Target, peptidyl-tRNA hydrolase from Rhabditina: MSTPSSSLVMYIILRRDLISALNWPVGAVATQAAHAATAALWTFREDAETIKYMEDMDNMHKVTLGVDSEAELDAAREKLEKKNLLHRVWVEDGMRVAIALKPYPKNTAKDATRQLKLF

Starting binder, a nanobody: QVQLVESGGGSVQAGGSLRLSCAASGKTYSLQTMGWFRQAPGKEREGVAALGTTSGRTYYADSVKGRFTVSLDNAKNTVYLQMNSLKPEDTALYYCAATGAVLNLEDLKKYAEYWGQGTQVTVSA

Modelled complex:
């Protein structure tokens, strides 16, 4: 295997408007990131990079990026799909609220996520 | 948490048409990709068509392009496969598959979370 597990990262994209517009408590919003990440790990559990990532649980690096609407989340999803980057969408209360990519080498998702800022 | 039930299979002469349905029930709001696979006796399961339930993006195997159309009725949580100009080599057990991941047809084969039991399509010469 050419990629050390410590260089694998899960990118999460999470809607800030859950707090700012919908007045969700911070804990509920944090839980959406957890849902998305857990679902992505389980969905892609047979993938070699997911296996390697999970074998080193003390170094499960994640980056949570923010968007300001469901429309912006959908635009991010379209970029990921066009780049053939595997990801799981989390739906809560009938809304798309978060996306988690499977574990990738740090620079692999760069072009699809670079324009987004930290949540 | 999601169940998939296929219907619409049957016997038809070559050149004919059939429309398959895949009704999804349960937590269907979480699905992002649905698709159709088929398996003939003695062959490996192969992808036929897939559809992004939010994006509307469609994918087709080369062997069915121009003849088959996948579509979604969101109100009924049902994906259809319209099969036209059927050939004997289309004879197979057809399966519906679904996931909350956003996938193309090849990745759906690997990562589908839910599968139906299948519906038989038989095309006679």
């Amino acid at each position: 295997m050419s990629t050390p597990s410590s260089s694998l990262v899960m990118y999460i994209i999470l809607r800030r408007d859950l707090i700012s517009a919908l007045n969700w408590p911070v804990g509920a919003v944090a839980t959406q990131a957890a849902h998305a990440a857990t679902a992505a790990l389980w969905t892609f559990r047979e993938d070699a990079e997911t296996i390697k990532y999970m074998e080193d649980m003390d170094n499960m690096h994640k980056v949570t990026l923010g968007v300001d609407s469901e429309a912006e989340l959908d635009a991010a999803r379209e970029k990921l799909e066009k780049k053939n980057l595997l990801h799981r969408v989390w739906v809560e209360d009938g809304m798309r609220v978060a996306i988690a990519l499977k574990p990738y080498p740090k620079n692999t998702a760069k072009d699809a996520t670079r324009q987004l800022k930290l949540f | 948490q999601v169940q998939l039930v296929e219907s619409g299979g049957g016997s038809v002469q070559a050149g004919g048409s059939l429309r398959l349905s895949c009704a999804a029930s349960g937590k269907t709001y979480s699905l992002q990709t649905m698709g159709w696979f088929r398996q003939a006796p003695g062959k490996e399961r192969e992808g036929v068509a897939a559809l992004g339930t939010t994006s509307g993006r469609t994918y087709y195997a080369d062997s069915v392009k121009g003849r088959f159309t996948v579509s979604l009725d969101n109100a009924k949580n049902t994906v259809y496969l319209q099969m036209n100009s059927l050939k004997p080599e289309d004879t197979a057990l057809y399966y519906c598959a679904a996931t909350g991941a956003v996938l193309n047809l090849e990745d759906l084969k690997k990562y589908a979370e839910y599968w139906g039991q299948g519906t038989q399509v038989t095309v006679s010469a």

The site centres on a target strand carrying His87, Arg88, Val89 and Val91, flanked by a charged helix (Arg77, Glu81, Lys82) and a hydrophobic patch (Phe44, Leu86). The binder's CDR3 loop forms backbone hydrogen bonds with the strand and covers the patch, CDR1 rests on the two valines, and CDR2 faces the helix. Numbering is sequential along each chain, with no antibody scheme.

All structures and outcomes here are computed, so they are plausible but unconfirmed by measurement. Each step modifies the working design, the best one so far.

Step 1. What does Q32F/T54L/G100D do to the starting design?

Prediction: The variant is expected to be a weaker binder and is set aside. Binder Phe32 extends beyond target Val89 to Val91 and Arg96, while binder position 54 loses target Arg96. Binder Asp100 trades glycine's backbone hydrogen bond with target Val89 for a salt bridge to target Arg88. The losses may outweigh the gains.

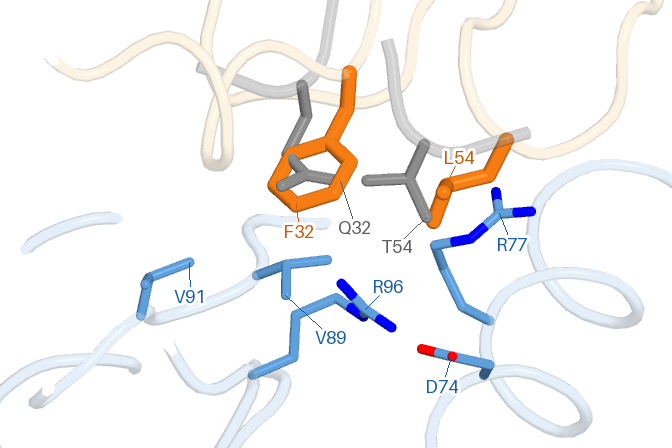
Q32F/T54L near target Arg77, Val89, Val91 and Arg96, with old side chains gray, new ones orange and target residues blue. These views use one predicted model apiece and draw its polar contacts as dashes; the text follows the consensus of the predictions, so the two can differ.

Step 2. How does T54L/G100D fare?

Prediction: This pair is expected to hurt. Binder Leu54 keeps threonine's contacts with target Arg77 and Arg96 and adds Asp74, so suspicion falls on binder Asp100, which again gives up the backbone bond.

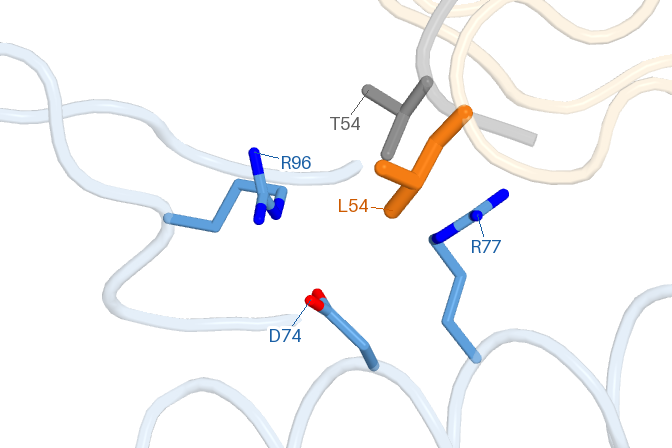
T54L beside target Asp74, Arg77 and Arg96.

Step 3. What about G100D alone?

Prediction: A much weaker binder is expected, with no reliable placement on the target. Glycine's flexibility may help this CDR3 pair with target Val89. Comparison with step 2 suggests that T54L softens the damage.

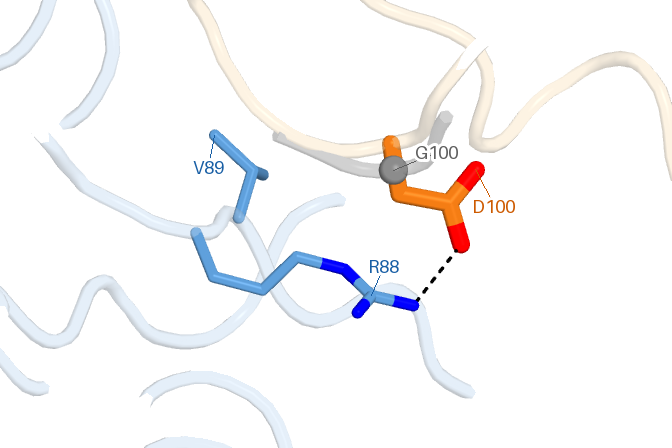
G100D beside target Arg88 and Val89.

Step 4. What follows from Q32F/G100D/N104P?

Prediction: The combination is expected to help and becomes the working design. Binder Phe32 and Asp100 make the same contacts as in step 1, and binder Pro104 settles against target Asn84, which asparagine only grazed. Binder Thr54 and Lys110 gain hydrogen bonds to target Arg77 and Glu46 respectively, while binder Leu103 eases off target Phe44. Proline may stiffen CDR3 into a shape that accommodates the aspartate.

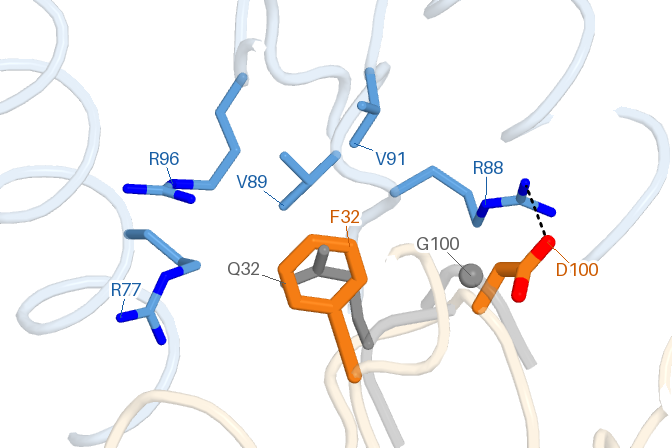
Q32F/G100D with target Arg88, Val89, Val91 and Arg96.

Step 5. How does the design respond to F32V/S55Q/A101D?

Prediction: These substitutions are expected to hurt badly, leaving no dependable binding mode. Valine shrinks the binder's cover over target Val89 and Val91, glutamine may disturb serine's hydrogen bond to target Glu81, and aspartate brings charge to hydrophobic target Phe44. Any could be responsible.

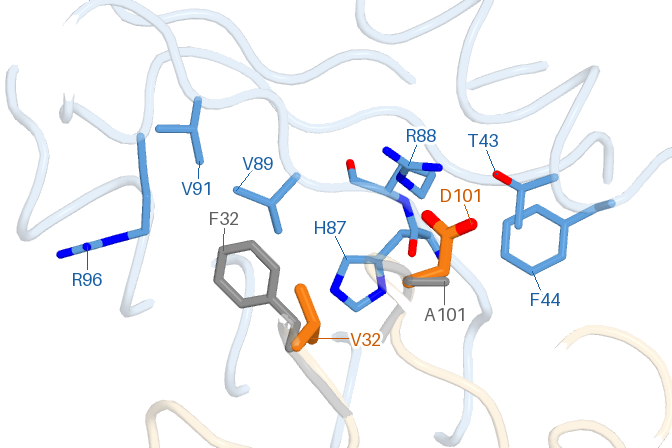
F32V/A101D overlaid on the earlier pose, near target Phe44, Val89 and Val91.

Step 6. What happens with S55D/A101L?

Prediction: The result is expected to be a far weaker binder, and its position is uncertain. Binder Asp55 may repel target Glu81, serine's former partner. Binder Leu101 suits target Phe44 chemically but may not fit where alanine sat.

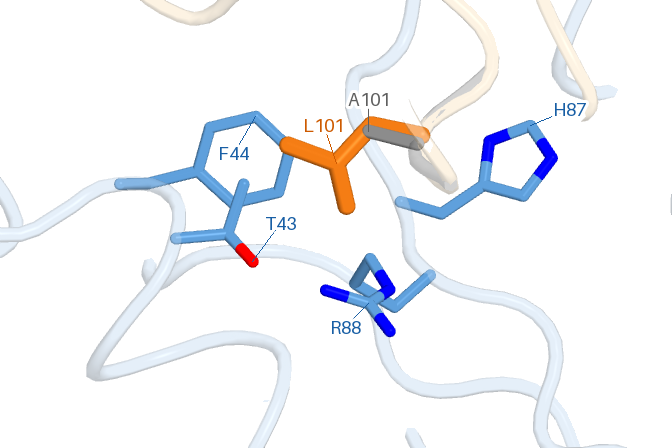
A101L overlaid on the earlier pose, near target Thr43, Phe44, His87 and Arg88.

Step 7. Where does F32L/P104R/D107A lead?

Prediction: Much weaker binding is expected, and no convincing complex forms. The binder gives up its ring on target Val89 and Val91, its proline on target Asn84 and its aspartate on target Leu86, so the costs cannot be separated.

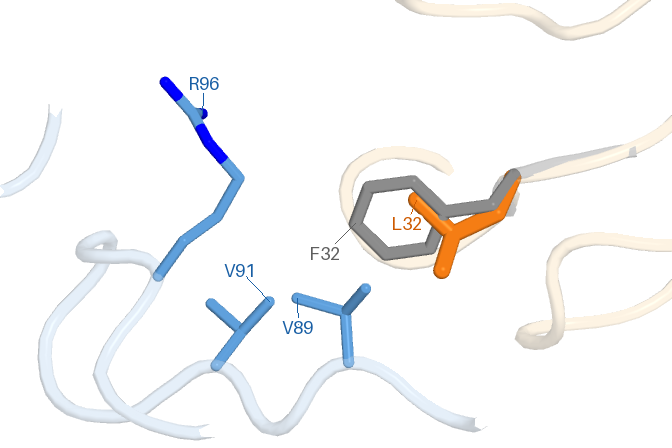
F32L overlaid on the earlier pose, near target Val89, Val91 and Arg96.

Step 8. And F32M/P104K?

Prediction: The pair is expected to hurt greatly, with the binder's placement unresolved. Flexible chains replace two rigid binder rings, which may be needed to hold the contacts with the target's valines and Asn84.

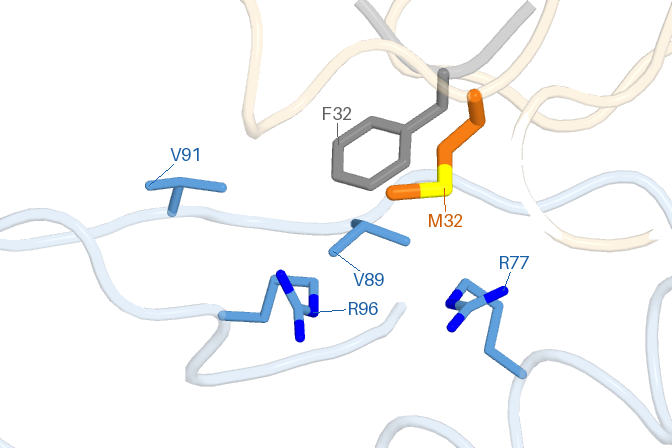
F32M among target Arg77, Val89, Val91 and Arg96.

Step 9. What is the effect of V102E?

Prediction: This single substitution is expected to give a far weaker binder that lacks a settled position. Binder Val102 nestles among target Arg77, Glu81 and His87, pairing its backbone with the histidine's. Glutamate probably buries a charge too near target Glu81, despite the neighbouring arginine.

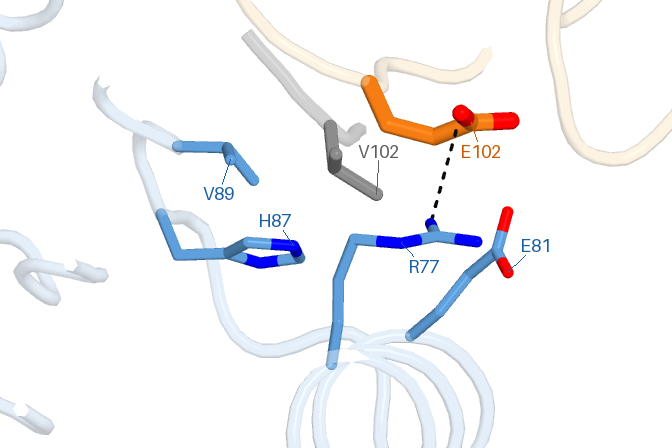
V102E among target Arg77, Glu81, His87 and Val89.

Step 10. What does T54L do by itself?

Prediction: It is expected to help and is carried forward. The binder exchanges threonine's hydrogen bond to target Arg77 for leucine's packing against target Arg77 and Arg96, plausibly along their hydrocarbon stems. Binder Arg57 also reaches target Lys82. This design differs from the step 1 variant only by N104P, which shows the proline's predicted value in this setting.

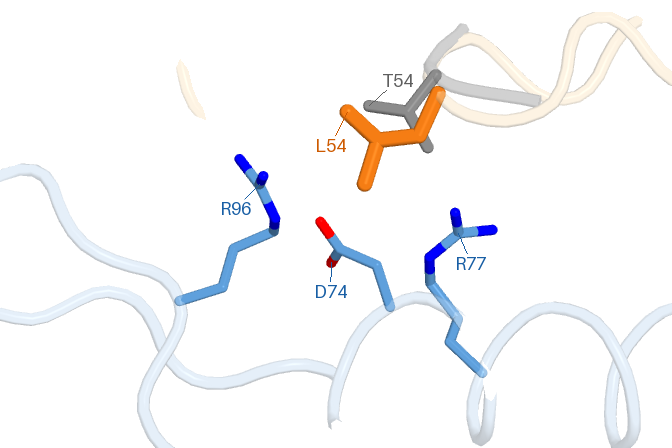
T54L with target Asp74, Arg77 and Arg96.

Step 11. How does F32Y/D100P compare?

Prediction: It is expected to be a much weaker binder, without a trustworthy fit. Tyrosine adds a polar hydroxyl near target Val89 and Val91, while proline removes the salt bridge to target Arg88 and may distort CDR3.

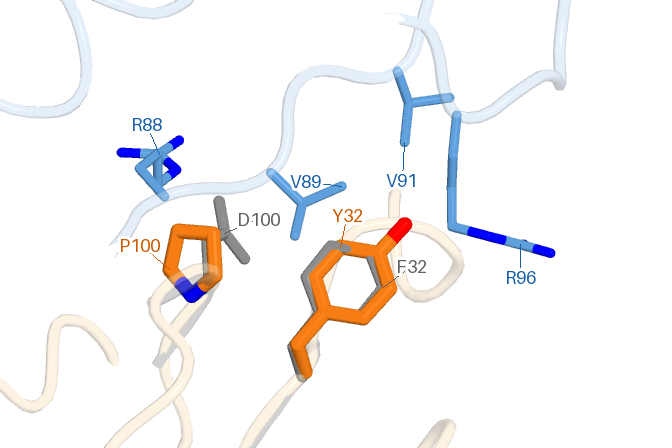
F32Y/D100P beside target Arg88, Val89, Val91 and Arg96.

Step 12. What comes of G52S/D107V?

Prediction: The substitutions are expected to hurt and are dropped. Binder Ser52 and Tyr59 gain hydrogen bonds to target Glu81, and binder Val107 keeps aspartate's contact with target Leu86. However, binder Arg57 leaves target Lys82 and binder Pro104 leaves target Asn84, which may cost more than the new bonds return.

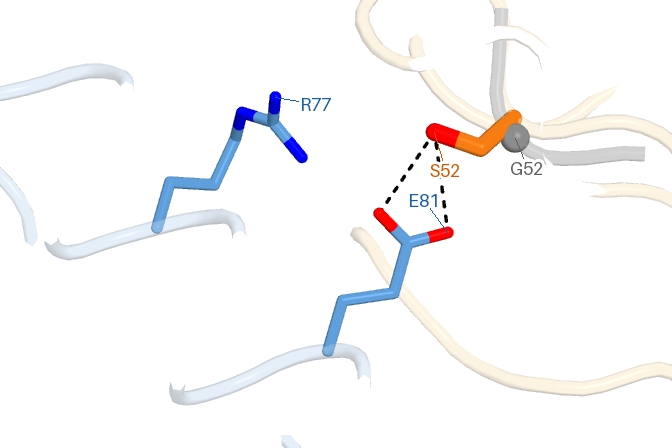
G52S near target Arg77 and Glu81.

Step 13. What comes of G52L/D107S?

Prediction: This variant is expected to be a stronger binder and becomes the working design. Binder Leu52 lies against target Glu81, which glycine scarcely reached, and binder Arg57 gains a salt bridge to that glutamate. Binder Ser107 stays on target Leu86. Leucine may fill a gap, but neither substitution is tested alone.

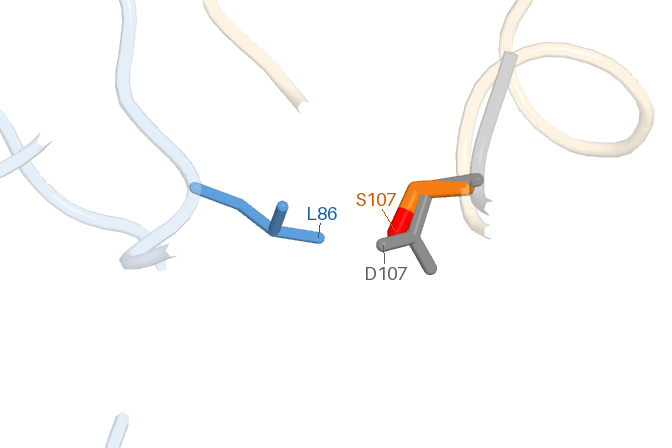
D107S next to target Leu86.

Step 14. What does the reversal L54T do?

Prediction: It is expected to hurt, so leucine stays. Binder Thr54 keeps target Arg77 and hydrogen-bonds to target Glu81, but loses target Arg96, and binder Arg57 loses its salt bridge. As in step 10, leucine's packing seems worth more than threonine's hydrogen bond.

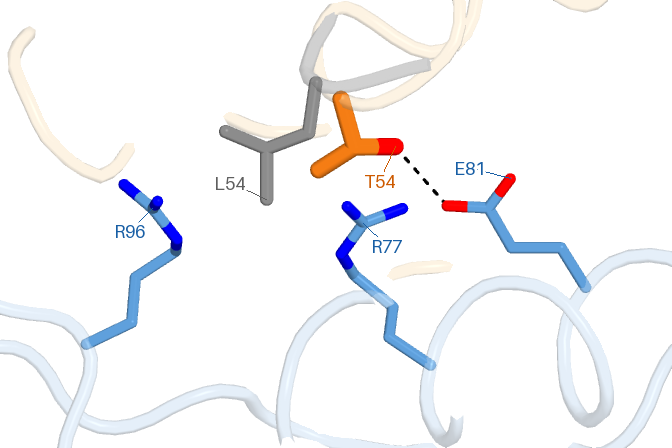
L54T among target Arg77, Glu81 and Arg96.

Step 15. How does K110H fare?

Prediction: Binding is expected to be about the same, and lysine is retained. Binder Lys110 touches target Glu46 and hydrogen-bonds to its backbone, whereas histidine makes no lasting contact. That interaction apparently contributes little.

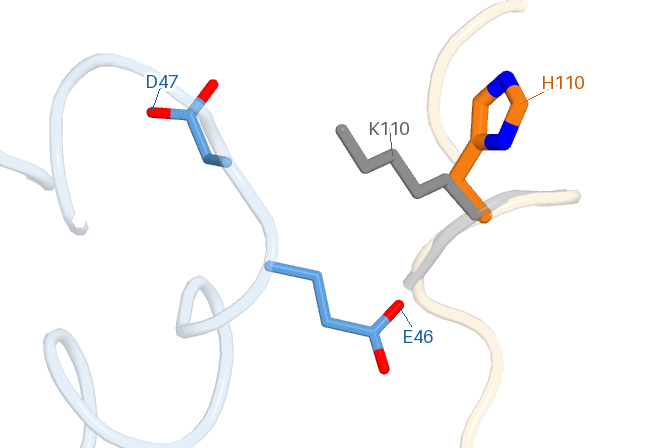
K110H near target Glu46 and Asp47.

Step 16. What happens with L52E/Y111R/E113Y?

Prediction: The set is expected to hurt severely, leaving no clear bound arrangement. Binder Glu52 would face the like charge of target Glu81, and binder Arg111 replaces a ring lying on target Phe44 and Leu86. Binder Glu113 only brushed target Arg88, so its lost contact is a less likely cause.

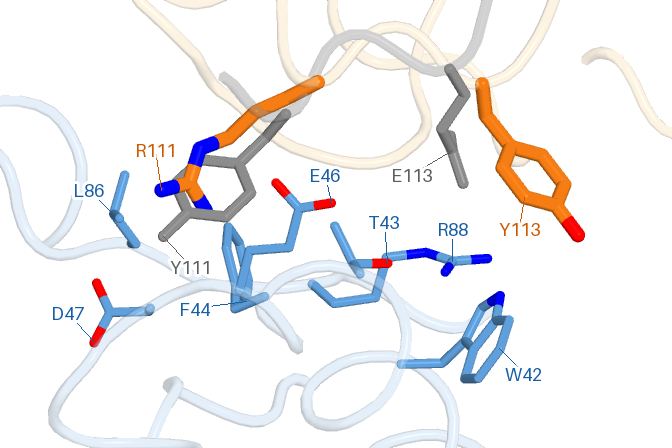
Y111R/E113Y with target Phe44, Asp47, Leu86 and Arg88.

Step 17. What about Y59Q/K110R/Y111S?

Prediction: A far weaker binder is expected. Binder Ser111 loses tyrosine's packing against target Phe44 and Leu86 and its hydrogen bond to target Asp47. This is the likeliest cause, since binder Tyr59 made only glancing contact and binder position 110 tolerated histidine.

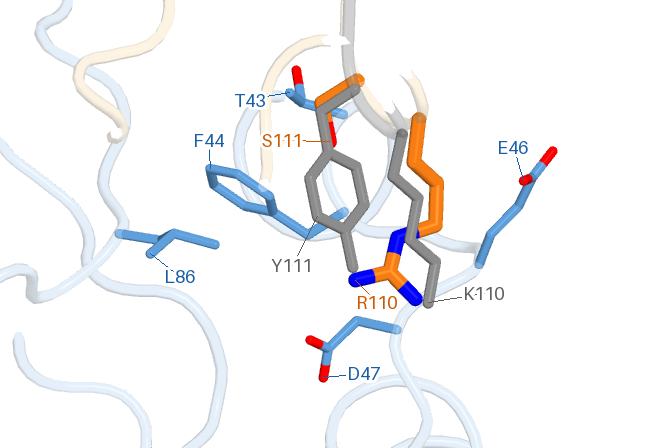
K110R/Y111S near target Phe44, Glu46, Asp47 and Leu86.

Step 18. How does the design respond to S55L/R57Y/L103P?

Prediction: The changes are expected to hurt greatly, and the binder cannot be placed reliably. They remove a hydrogen bond and a salt bridge to target Glu81, while proline may strain the backbone beside binder Val102.

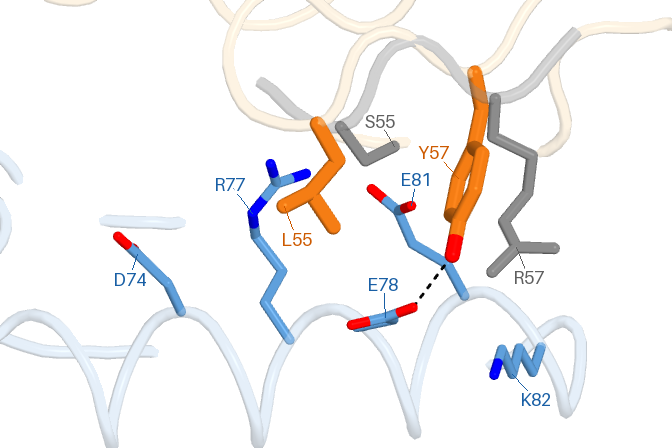
S55L/R57Y beside target Arg77, Glu78, Glu81 and Lys82.

The best design comes from step 13. It carries Q32F/G52L/T54L/G100D/N104P/D107S and is expected to be a much stronger binder than the start, with a confidently modelled interface.

Final sequence: QVQLVESGGGSVQAGGSLRLSCAASGKTYSLFTMGWFRQAPGKEREGVAALLTLSGRTYYADSVKGRFTVSLDNAKNTVYLQMNSLKPEDTALYYCAATDAVLPLESLKKYAEYWGQGTQVTVSA

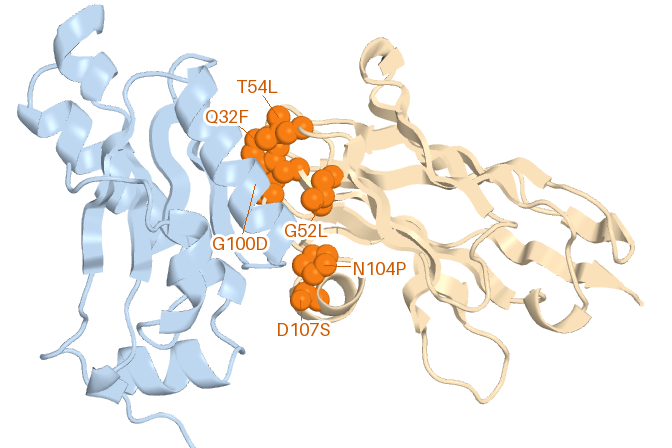
The final complex, with the target pale blue, the binder pale orange and side chains that differ from the start as orange spheres.

Along the target's strand, the predictions favor binder Val102 pairing with target His87 and aromatic binder residues Tyr29 and Phe32 over the target's valines. Binder Asp100 bridges to target Arg88, but appears in improved designs only alongside binder Pro104. At the target's Phe44 and Leu86 patch, the favored binder has a small Ala101 and an aromatic Tyr111. At the helix, it uses Leu52 and Leu54 for packing, with Ser55 and Arg57 as polar partners for target Glu81.

The predictions argue against acidic residues near target Glu81, charge on the hydrophobic patch, and giving up packing for an extra hydrogen bond. Replacing binder Phe32, Pro104 or Tyr111 also looks risky, although that evidence comes from combined substitutions.